Substitutions in an antibody Fv against a Sphingomonadales ABM domain protein

The target is an ABM domain-containing protein from Sphingomonadales, possibly one domain of a longer chain.

Target: MISTIVRFKLAPGETHEEALEEIKKTIPIYQAAAPALIRKAIHLDAEAGVGRSIYLWADRASAEAFFARASEMIKAKTGHAPDVEYLDCDIVVDNQSGDVIFN

Starting Fv: VH: EVQLVQSGPELKKPGASVKVSCKASGYTFTKDDMNWVRQAPGQGLEWMGWIFTSISYPTYADDFKGRFVFSLDTSVSTAYLQISSLKAEDTAVYYCERESDDGNWGQGTLVTVSS VL: DIQVTQSPSSLSASVGDRVTITCITSTDDYVIVNWYQQKPGKVPKLLISGDTTLQPGVPSRFSGSGSGTDFTLTISSLQPEDVATYYCLQMNFLIDTFGQGTKVEIK

Backbone model:
């Protein structure tokens, strides 16, 4: 398993509600990324004008393939590729399932 | 000059397997990903998926998860599409397409499945 | 599910007419639309990439526009050589999806 963190900026003057509405449109894409994408959490700080997406992936190859494609598309629309931080998961504690996963 | 040259037409019976090749030249094979596209006779284009050539990682559209396998041999700059347990509905032209701003397509490979 | 609706499915127009083909997607986050032309018995040809970028050698009467979920291919003055089937390709972070195609004919 591997985690990825993507930090992003909100549009100038974008409210929490506006940013959330745009992000909701992406939900079907991330649902379709199962089972390779295990979980995604999206954090917004409208006062600071920033956000973070935290992903949990089944493996590094699936994360790399996703971000290779997504980065090209984001760059085409905004002029800049996102910074993607890759973090190997040594241990996952999942209280919903009651599992502990050692990698 | 970029070229994608596909293997010749195939005639198969139901239940057989087929492997279509797509040999690339004129660019660095591992820098651009390879798409596969199907077109049944008289029908529209269907995107089947792509293979991320730098690490040989395939992604499939939902309708092509299972019997369809993408692979590479980077030593000969060649992408492969393998179809197992062939059905009559698999009868189509199969294209490889280079993921690039230039939009390079192979010439297509007709696979005919008939009893 | 990700859906792409292309319209019309076919059209017949006169030489010199303005032709408009639309492509509506079910998602709009960083969606990119490409447009392809396919003549009978030929491989598809990329006309427009990245929503609006005209490919080298493609006549300037072709243009792409749109944003969000609504994308349009326009032929400003239809010519006899433009008889073909046109496809949009919607690309998102995970997959591509072709529209159903639009067959363009001269009446």
């Amino acid at each position: 398993m591997i985690s990825t963190i993507v930090r992003f900026k909100l549009a100038p003057g974008e409210t929490h509600e506006e940013a959330l509405e745009e992000i909701k449109k992406t939900i079907p894409i991330y649902q379709a990324a199962a089972p390779a994408l295990i979980r995604k959490a999206i954090h917004l700080d409208a006062e600071a004008g920033v956000g973070r997406s935290i992903y949990l992936w089944a493996d590094r190859a699936s994360a790399e393939a996703f971000f290779a494609r997504a980065s090209e598309m984001i760059k085409a629309k905004t002029g800049h590729a996102p910074d993607v931080e890759y973090l190997d998961c040594d241990i996952v504690v999942d209280n919903q399932s009651g599992d502990v996963i050692f990698n | 000059e970029v070229q994608l040259v596909q293997s010749g037409p195939e005639l198969k019976k139901p239940g057989a397997s087929v492997k279509v090749s797509c040999k690339a030249s004129g660019y660095t094979f591992t820098k651009d990903d390879m798409n596969w596209v199907r077109q049944a006779p008289g029908q529209g284009l269907e995107w089947m998926g792509w293979i991320f050539t730098s690490i040989s990682y395939p992604t499939y559209a939902d309708d092509f998860k299972g019997r369809f396998v993408f692979s590479l041999d980077t030593s000969v700059s060649t992408a492969y599409l393998q179809i197992s347990s062939l059905k009559a509905e698999d009868t189509a032209v199969y294209y490889c397409e280079r993921e690039s701003d230039d939009g390079n397509w192979g010439q297509g490979t007709l696979v005919t499945v008939s009893s | 599910d990700i859906q792409v609706t292309q319209s019309p499915s076919s059209l017949s127009a006169s030489v010199g007419d303005r032709v408009t083909i639309t492509c509506i997607t079910s998602t709009d986050d960083y969606v990119i639309v490409n447009w392809y032309q396919q003549k009978p018995g030929k491989v598809p040809k990329l006309l427009i990439s990245g929503d609006t970028t005209l490919q080298p050698g493609v006549p300037s009467r072709f243009s792409g526009s749109g944003s969000g979920t609504d994308f349009t291919l326009t032929i400003s003055s239809l010519q006899p050589e433009d008889v073909a089937t046109y496809y949009c390709l919607q690309m998102n972070f995970l997959i591509d999806t072709f529209g159903q195609g639009t067959k363009v004919e001269i009446k």

The site is mostly helical, spanning target Glu22 to Ala36 and Ala61 to Thr78. HC and LC mark the antibody's heavy and light chains, and unmarked residues in contact descriptions are the target's. Numbering is sequential along each chain, with no antibody scheme. All structures and outcomes here are computed, and none has been checked by experiment.

Round 1. HC I55T changes a CDR-H2 isoleucine resting against Ala61. Predicted binding improves, and the substitution stays. The threonine only grazes Glu64, so contacts don't explain much, though a smaller polar group may suit this edge of the site.

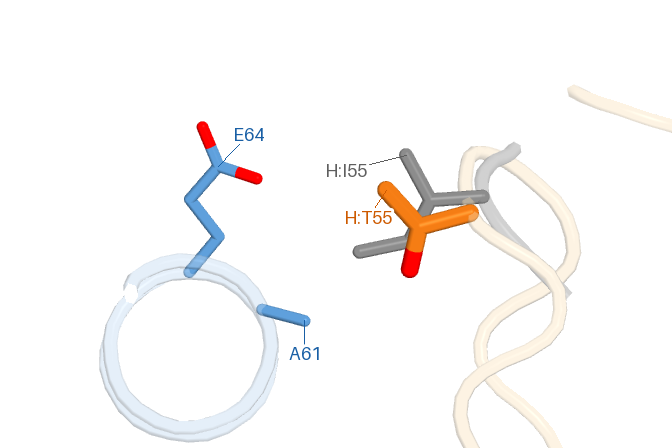
HC I55T near target Ala61 and Glu64, with the old side chain gray, the new one orange and the target blue. Only one of the repeated predictions is pictured each time, with dashes for its possible hydrogen bonds; the text goes by what most predictions agree on, which may be fewer bonds.

Round 2. LC N92T and D96Y alter CDR-L3, where LC Asn92 touches Ile29 and hydrogen-bonds to Arg69 through backbone, and LC Asp96 salt-bridges Arg69. The predicted outcome is a large loss. No reliable bound structure emerges. Disturbing Arg69's partners is a plausible cause, but the substitutions can't be separated.

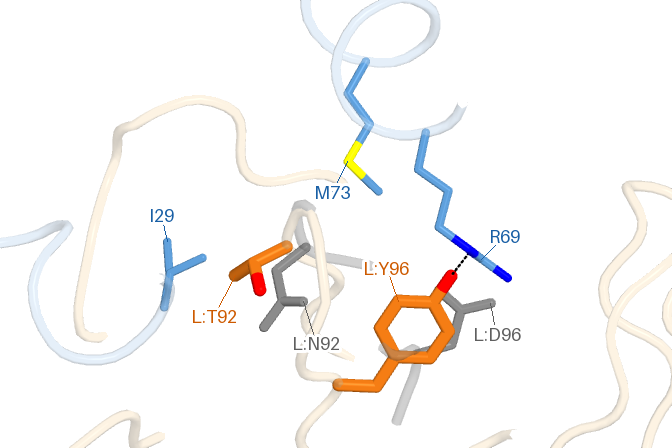
LC N92T and D96Y with target Ile29, Arg69 and Met73.

Round 3. LC F93Y adds a hydroxyl to a ring lying against Ile29, Phe66, Ala70, Met73 and Ile74, at a position with a backbone hydrogen bond to Arg69. In silico, affinity falls far below the best design so far. The Fv can't be placed with confidence, perhaps because this greasy pocket accommodates a hydroxyl poorly.

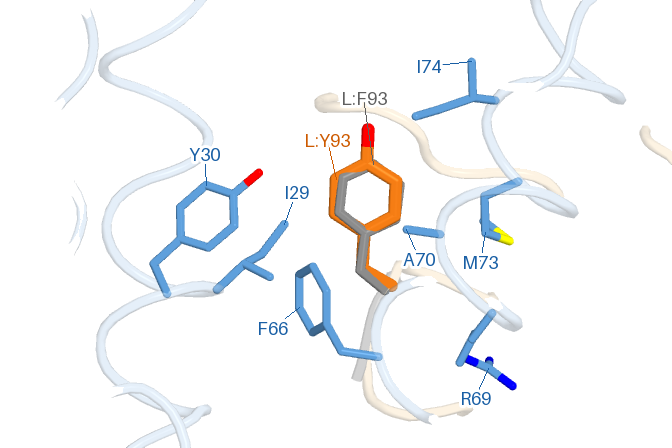
LC F93Y with target Ile29, Phe66, Ala70, Met73 and Ile74.

Round 4. LC Y30S and V31G shrink two CDR-L1 residues: LC Tyr30 touches Thr26, and LC Val31 has a backbone hydrogen bond with Lys77. With both introduced, predicted affinity drops sharply. The binding mode becomes uncertain. Losing the ring, loosening the loop with glycine, or both could be responsible.

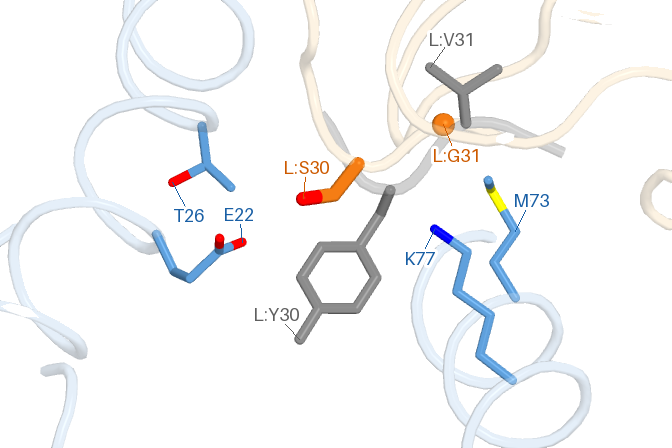
LC Y30S and V31G with target Glu22, Thr26, Met73 and Lys77.

Round 5. LC D29N neutralizes an aspartate sitting against Ile29. Here's what that does to the binder: it greatly lowers predicted affinity. There is no trustworthy complex to inspect, and the old contact doesn't explain it. The charge might help shape the loop or complement nearby Lys25.

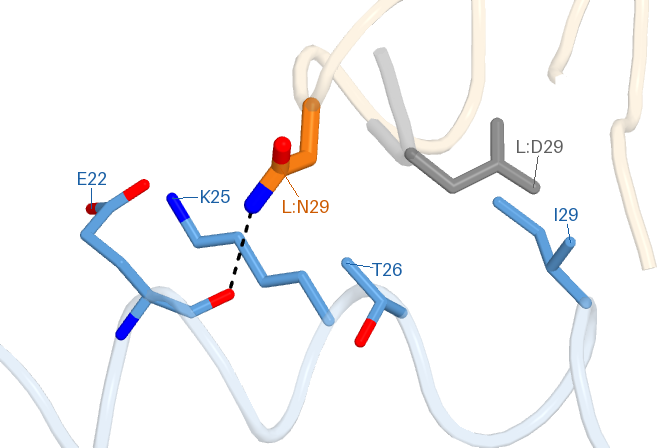
LC D29N with target Glu22, Lys25, Thr26 and Ile29.

Round 6. LC F93L puts an aliphatic side chain in place of the ring between Ile29, Phe66, Ala70, Met73 and Ile74. Its predicted effect on binding is to reduce it. Leucine misses Ile29 but keeps the other contacts, while LC Met91 picks up Met73 and LC Leu94 gains a backbone hydrogen bond with Arg69. It probably fills the pocket less completely.

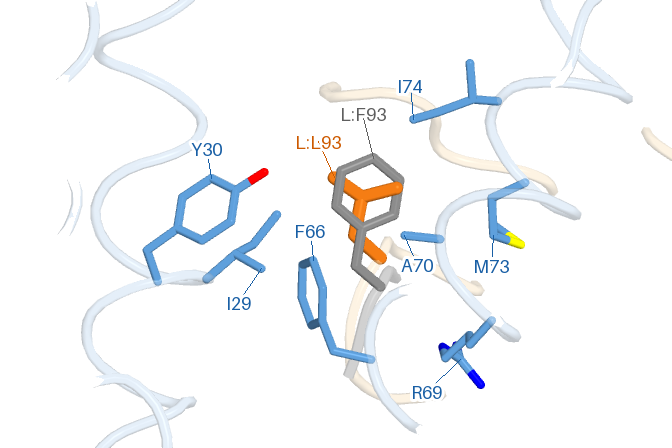
LC F93L with target Ile29, Phe66, Ala70, Met73 and Ile74.

Round 7. LC I32V and D96A trim an isoleucine touching Met73 and Lys77 and the aspartate paired with Arg69. Predicted binding worsens. Valine keeps both neighbors, whereas alanine hardly reaches Arg69. The missing salt bridge is the likelier cause, although neither substitution is tested alone.

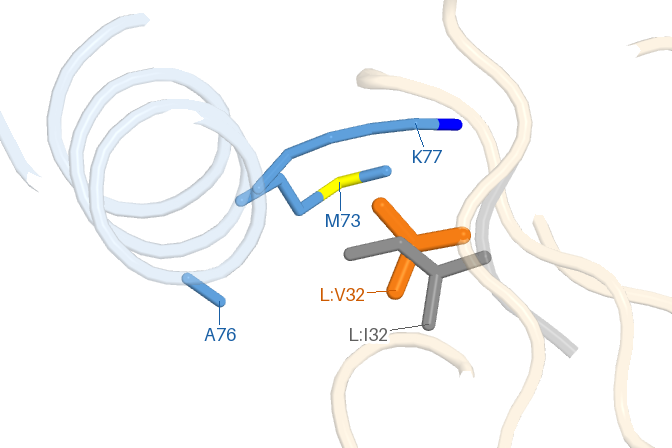
LC I32V with target Met73, Ala76 and Lys77.

Round 8. HC Y57L replaces a CDR-H2 ring lying over Ala61, Ser62 and Ala65. The outcome for modelled engagement is a heavy loss. No dependable pose results. Those small residues leave a shallow surface that a flat ring presumably covers better than a branched chain.

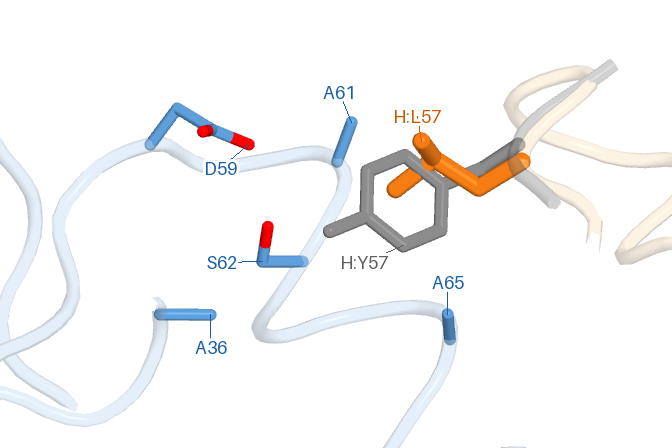
HC Y57L with target Ala61, Ser62 and Ala65.

Round 9. LC D51Y and F93D replace a CDR-L2 salt bridge partner of Lys77 and the ring in the hydrophobic pocket. In silico, affinity declines steeply. The pose is unresolved. Burying a carboxylate among nonpolar residues should be costly, but LC D51Y may contribute too.

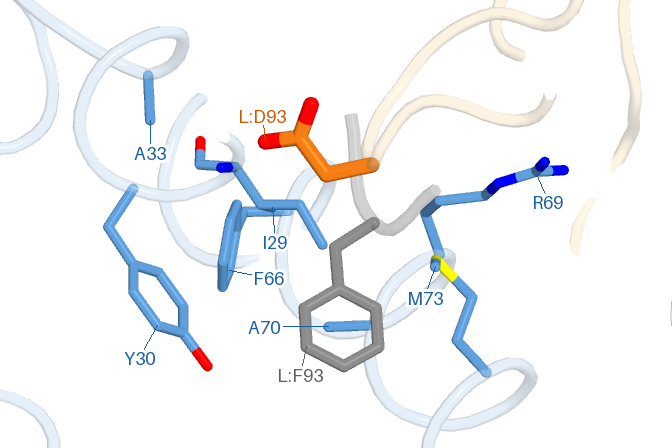
LC F93D with target Ile29, Phe66, Ala70 and Met73.

Round 10. HC F52Y and LC V31H change a ring against Glu64, Ala65 and Ala68 and the valine with a backbone bond to Lys77. With these introduced, predicted affinity rises, and both carry forward. The new residues keep those contacts. LC Tyr30 gains packing with Glu22 and Lys25 and a backbone-to-backbone hydrogen bond with Lys25, while LC Asp51 loses its salt bridge. A better-seated CDR-L1 may be the reason, but neither substitution can take sole credit.

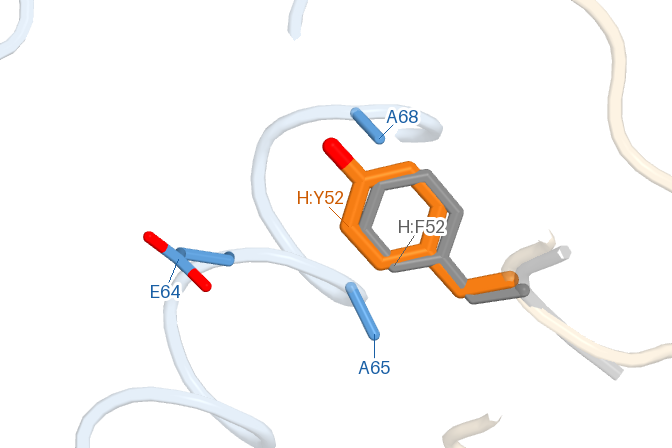
HC F52Y with target Glu64, Ala65 and Ala68.

Round 11. LC Y30E and N92L replace the tyrosine now touching Glu22, Lys25, Thr26 and Lys77, and the asparagine contacting Ile29 and Arg69. Together they cut predicted affinity drastically. No convincing complex forms. Trading a ring for an acid near Glu22 could hurt, as could disturbing CDR-L3.

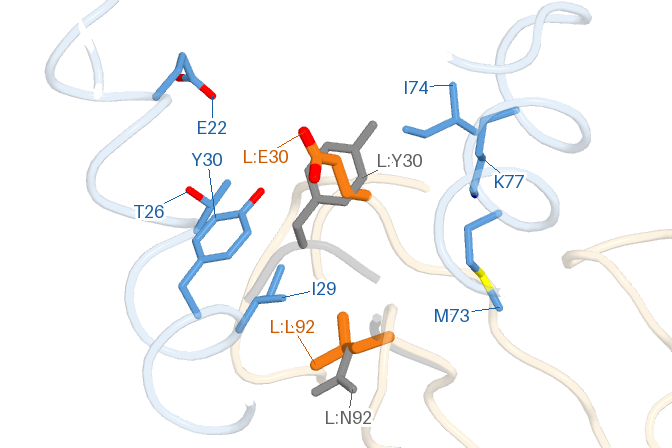
LC Y30E and N92L with target Glu22, Thr26, Ile29 and Lys77.

Round 12. LC F93A removes the pocket ring, which by now also reaches target Thr26 and Tyr30. Relative to the best design so far, predicted binding is much reduced. Alanine touches only Phe66 and Ala70, and LC Tyr30 gives up Glu22 and Lys25 for Ile74. An emptied pocket seems to unsettle the neighboring loop.

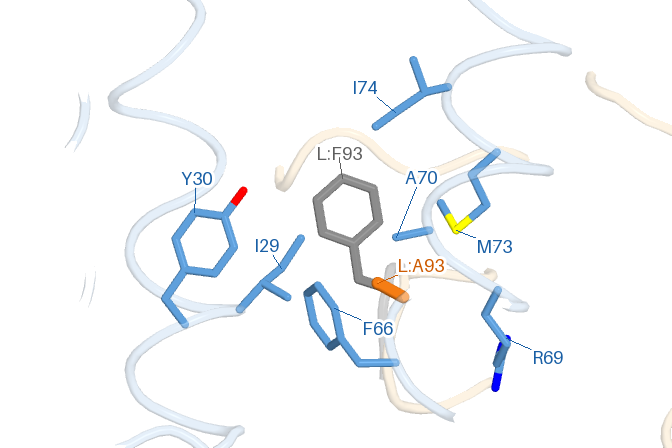
LC F93A with target Ile29, Tyr30, Phe66, Ala70 and Ile74.

Round 13. LC F93Y returns on the updated background, where the phenylalanine spans the pocket from Thr26 to Ile74. Predicted binding worsens greatly. Tyrosine keeps all the old contacts, but LC Tyr30 loses Glu22 and Lys25, backbone bond included. The hydroxyl may be costly to bury, or may nudge CDR-L1 aside.

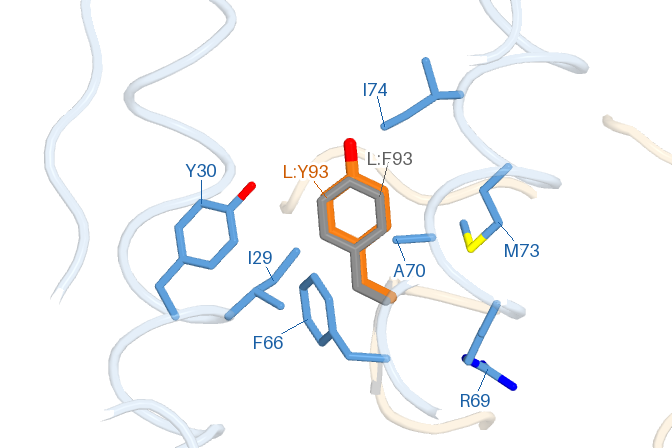
LC F93Y with target Ile29, Tyr30, Phe66, Met73 and Ile74.

Round 14. HC D33V changes a CDR-H1 aspartate with no persistent target contact. The predicted outcome is an improvement, and it is kept. Valine makes no lasting contact either, but HC Thr55 now packs against Ala61 and Glu64 and hydrogen-bonds to Ala61's backbone. LC Phe93 and LC Ile95 lose their backbone bonds with Arg69. The effect looks indirect, perhaps letting CDR-H2 settle closer.

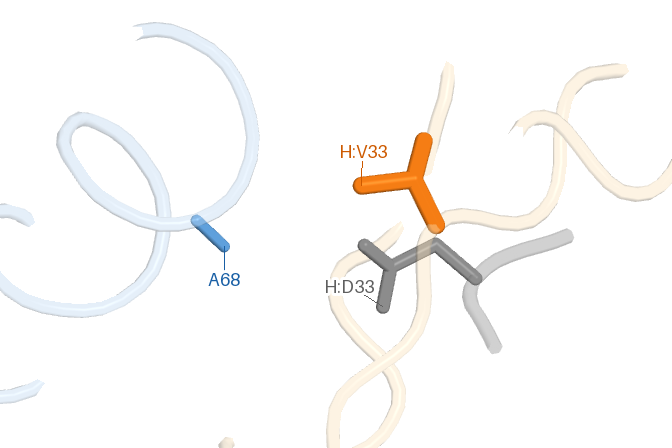
HC D33V near target Ala68.

Round 15. LC Y30D replaces the ring against Glu22, Lys25, Thr26 and Lys77. In silico, affinity declines. Aspartate salt-bridges Lys77 but sits near the like-charged Glu22, and LC Leu94 loses Ile29 and Phe66. The new ion pair apparently can't offset the repulsion and lost packing.

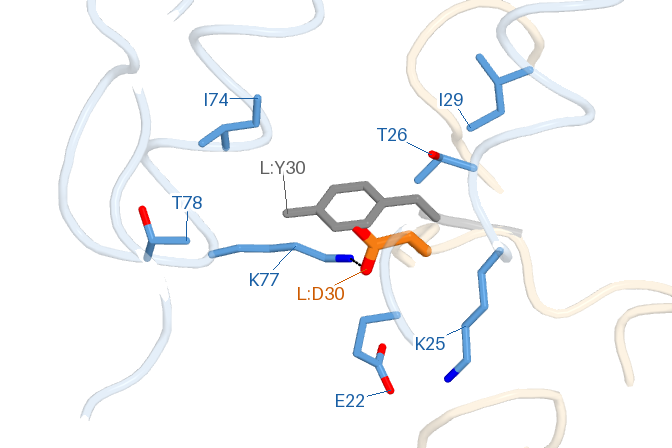
LC Y30D with target Glu22, Lys25, Thr26 and Lys77.

The best design overall comes from round 14 and carries HC D33V, F52Y and I55T plus LC V31H. It has a confidently modelled interface and is predicted to bind far better than the start.

Final Fv: VH: EVQLVQSGPELKKPGASVKVSCKASGYTFTKDVMNWVRQAPGQGLEWMGWIYTSTSYPTYADDFKGRFVFSLDTSVSTAYLQISSLKAEDTAVYYCERESDDGNWGQGTLVTVSS VL: DIQVTQSPSSLSASVGDRVTITCITSTDDYHIVNWYQQKPGKVPKLLISGDTTLQPGVPSRFSGSGSGTDFTLTISSLQPEDVATYYCLQMNFLIDTFGQGTKVEIK

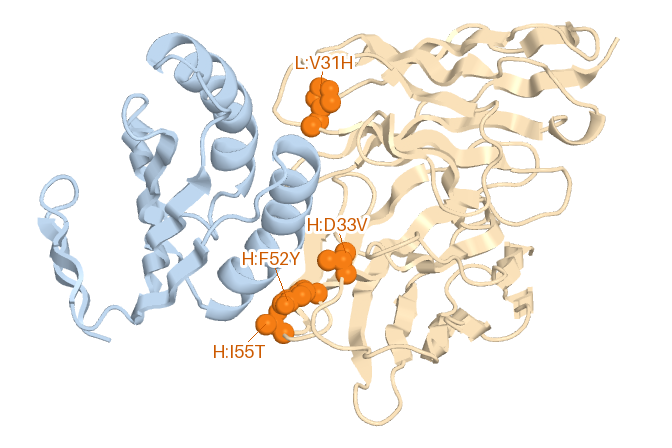
The final complex, with the target pale blue, the binder pale orange and the changed side chains as orange spheres.

The predictions favor phenylalanine at LC 93, filling the pocket around target Ile29, Phe66, Ala70, Met73 and Ile74, with LC Leu94 packing alongside. Smaller or hydroxyl-bearing replacements fare worse. They also favor aromatic rings at HC 57, over target Ala61 to Ala65, and at LC 30, against target Glu22 to Thr26, along with aspartate at LC 29.

Target Arg69 appears to want acidic and polar partners: LC Asp96, HC Glu99, HC Asn35 and backbone bonds with LC Asn92 and LC Leu94. Around that core, the models prefer a small polar residue at HC 55, valine over aspartate at HC 33, and HC Tyr52 together with LC His31. Avoid emptying or polarizing the pocket, stripping Arg69 of its partners, or placing an acid beside target Glu22.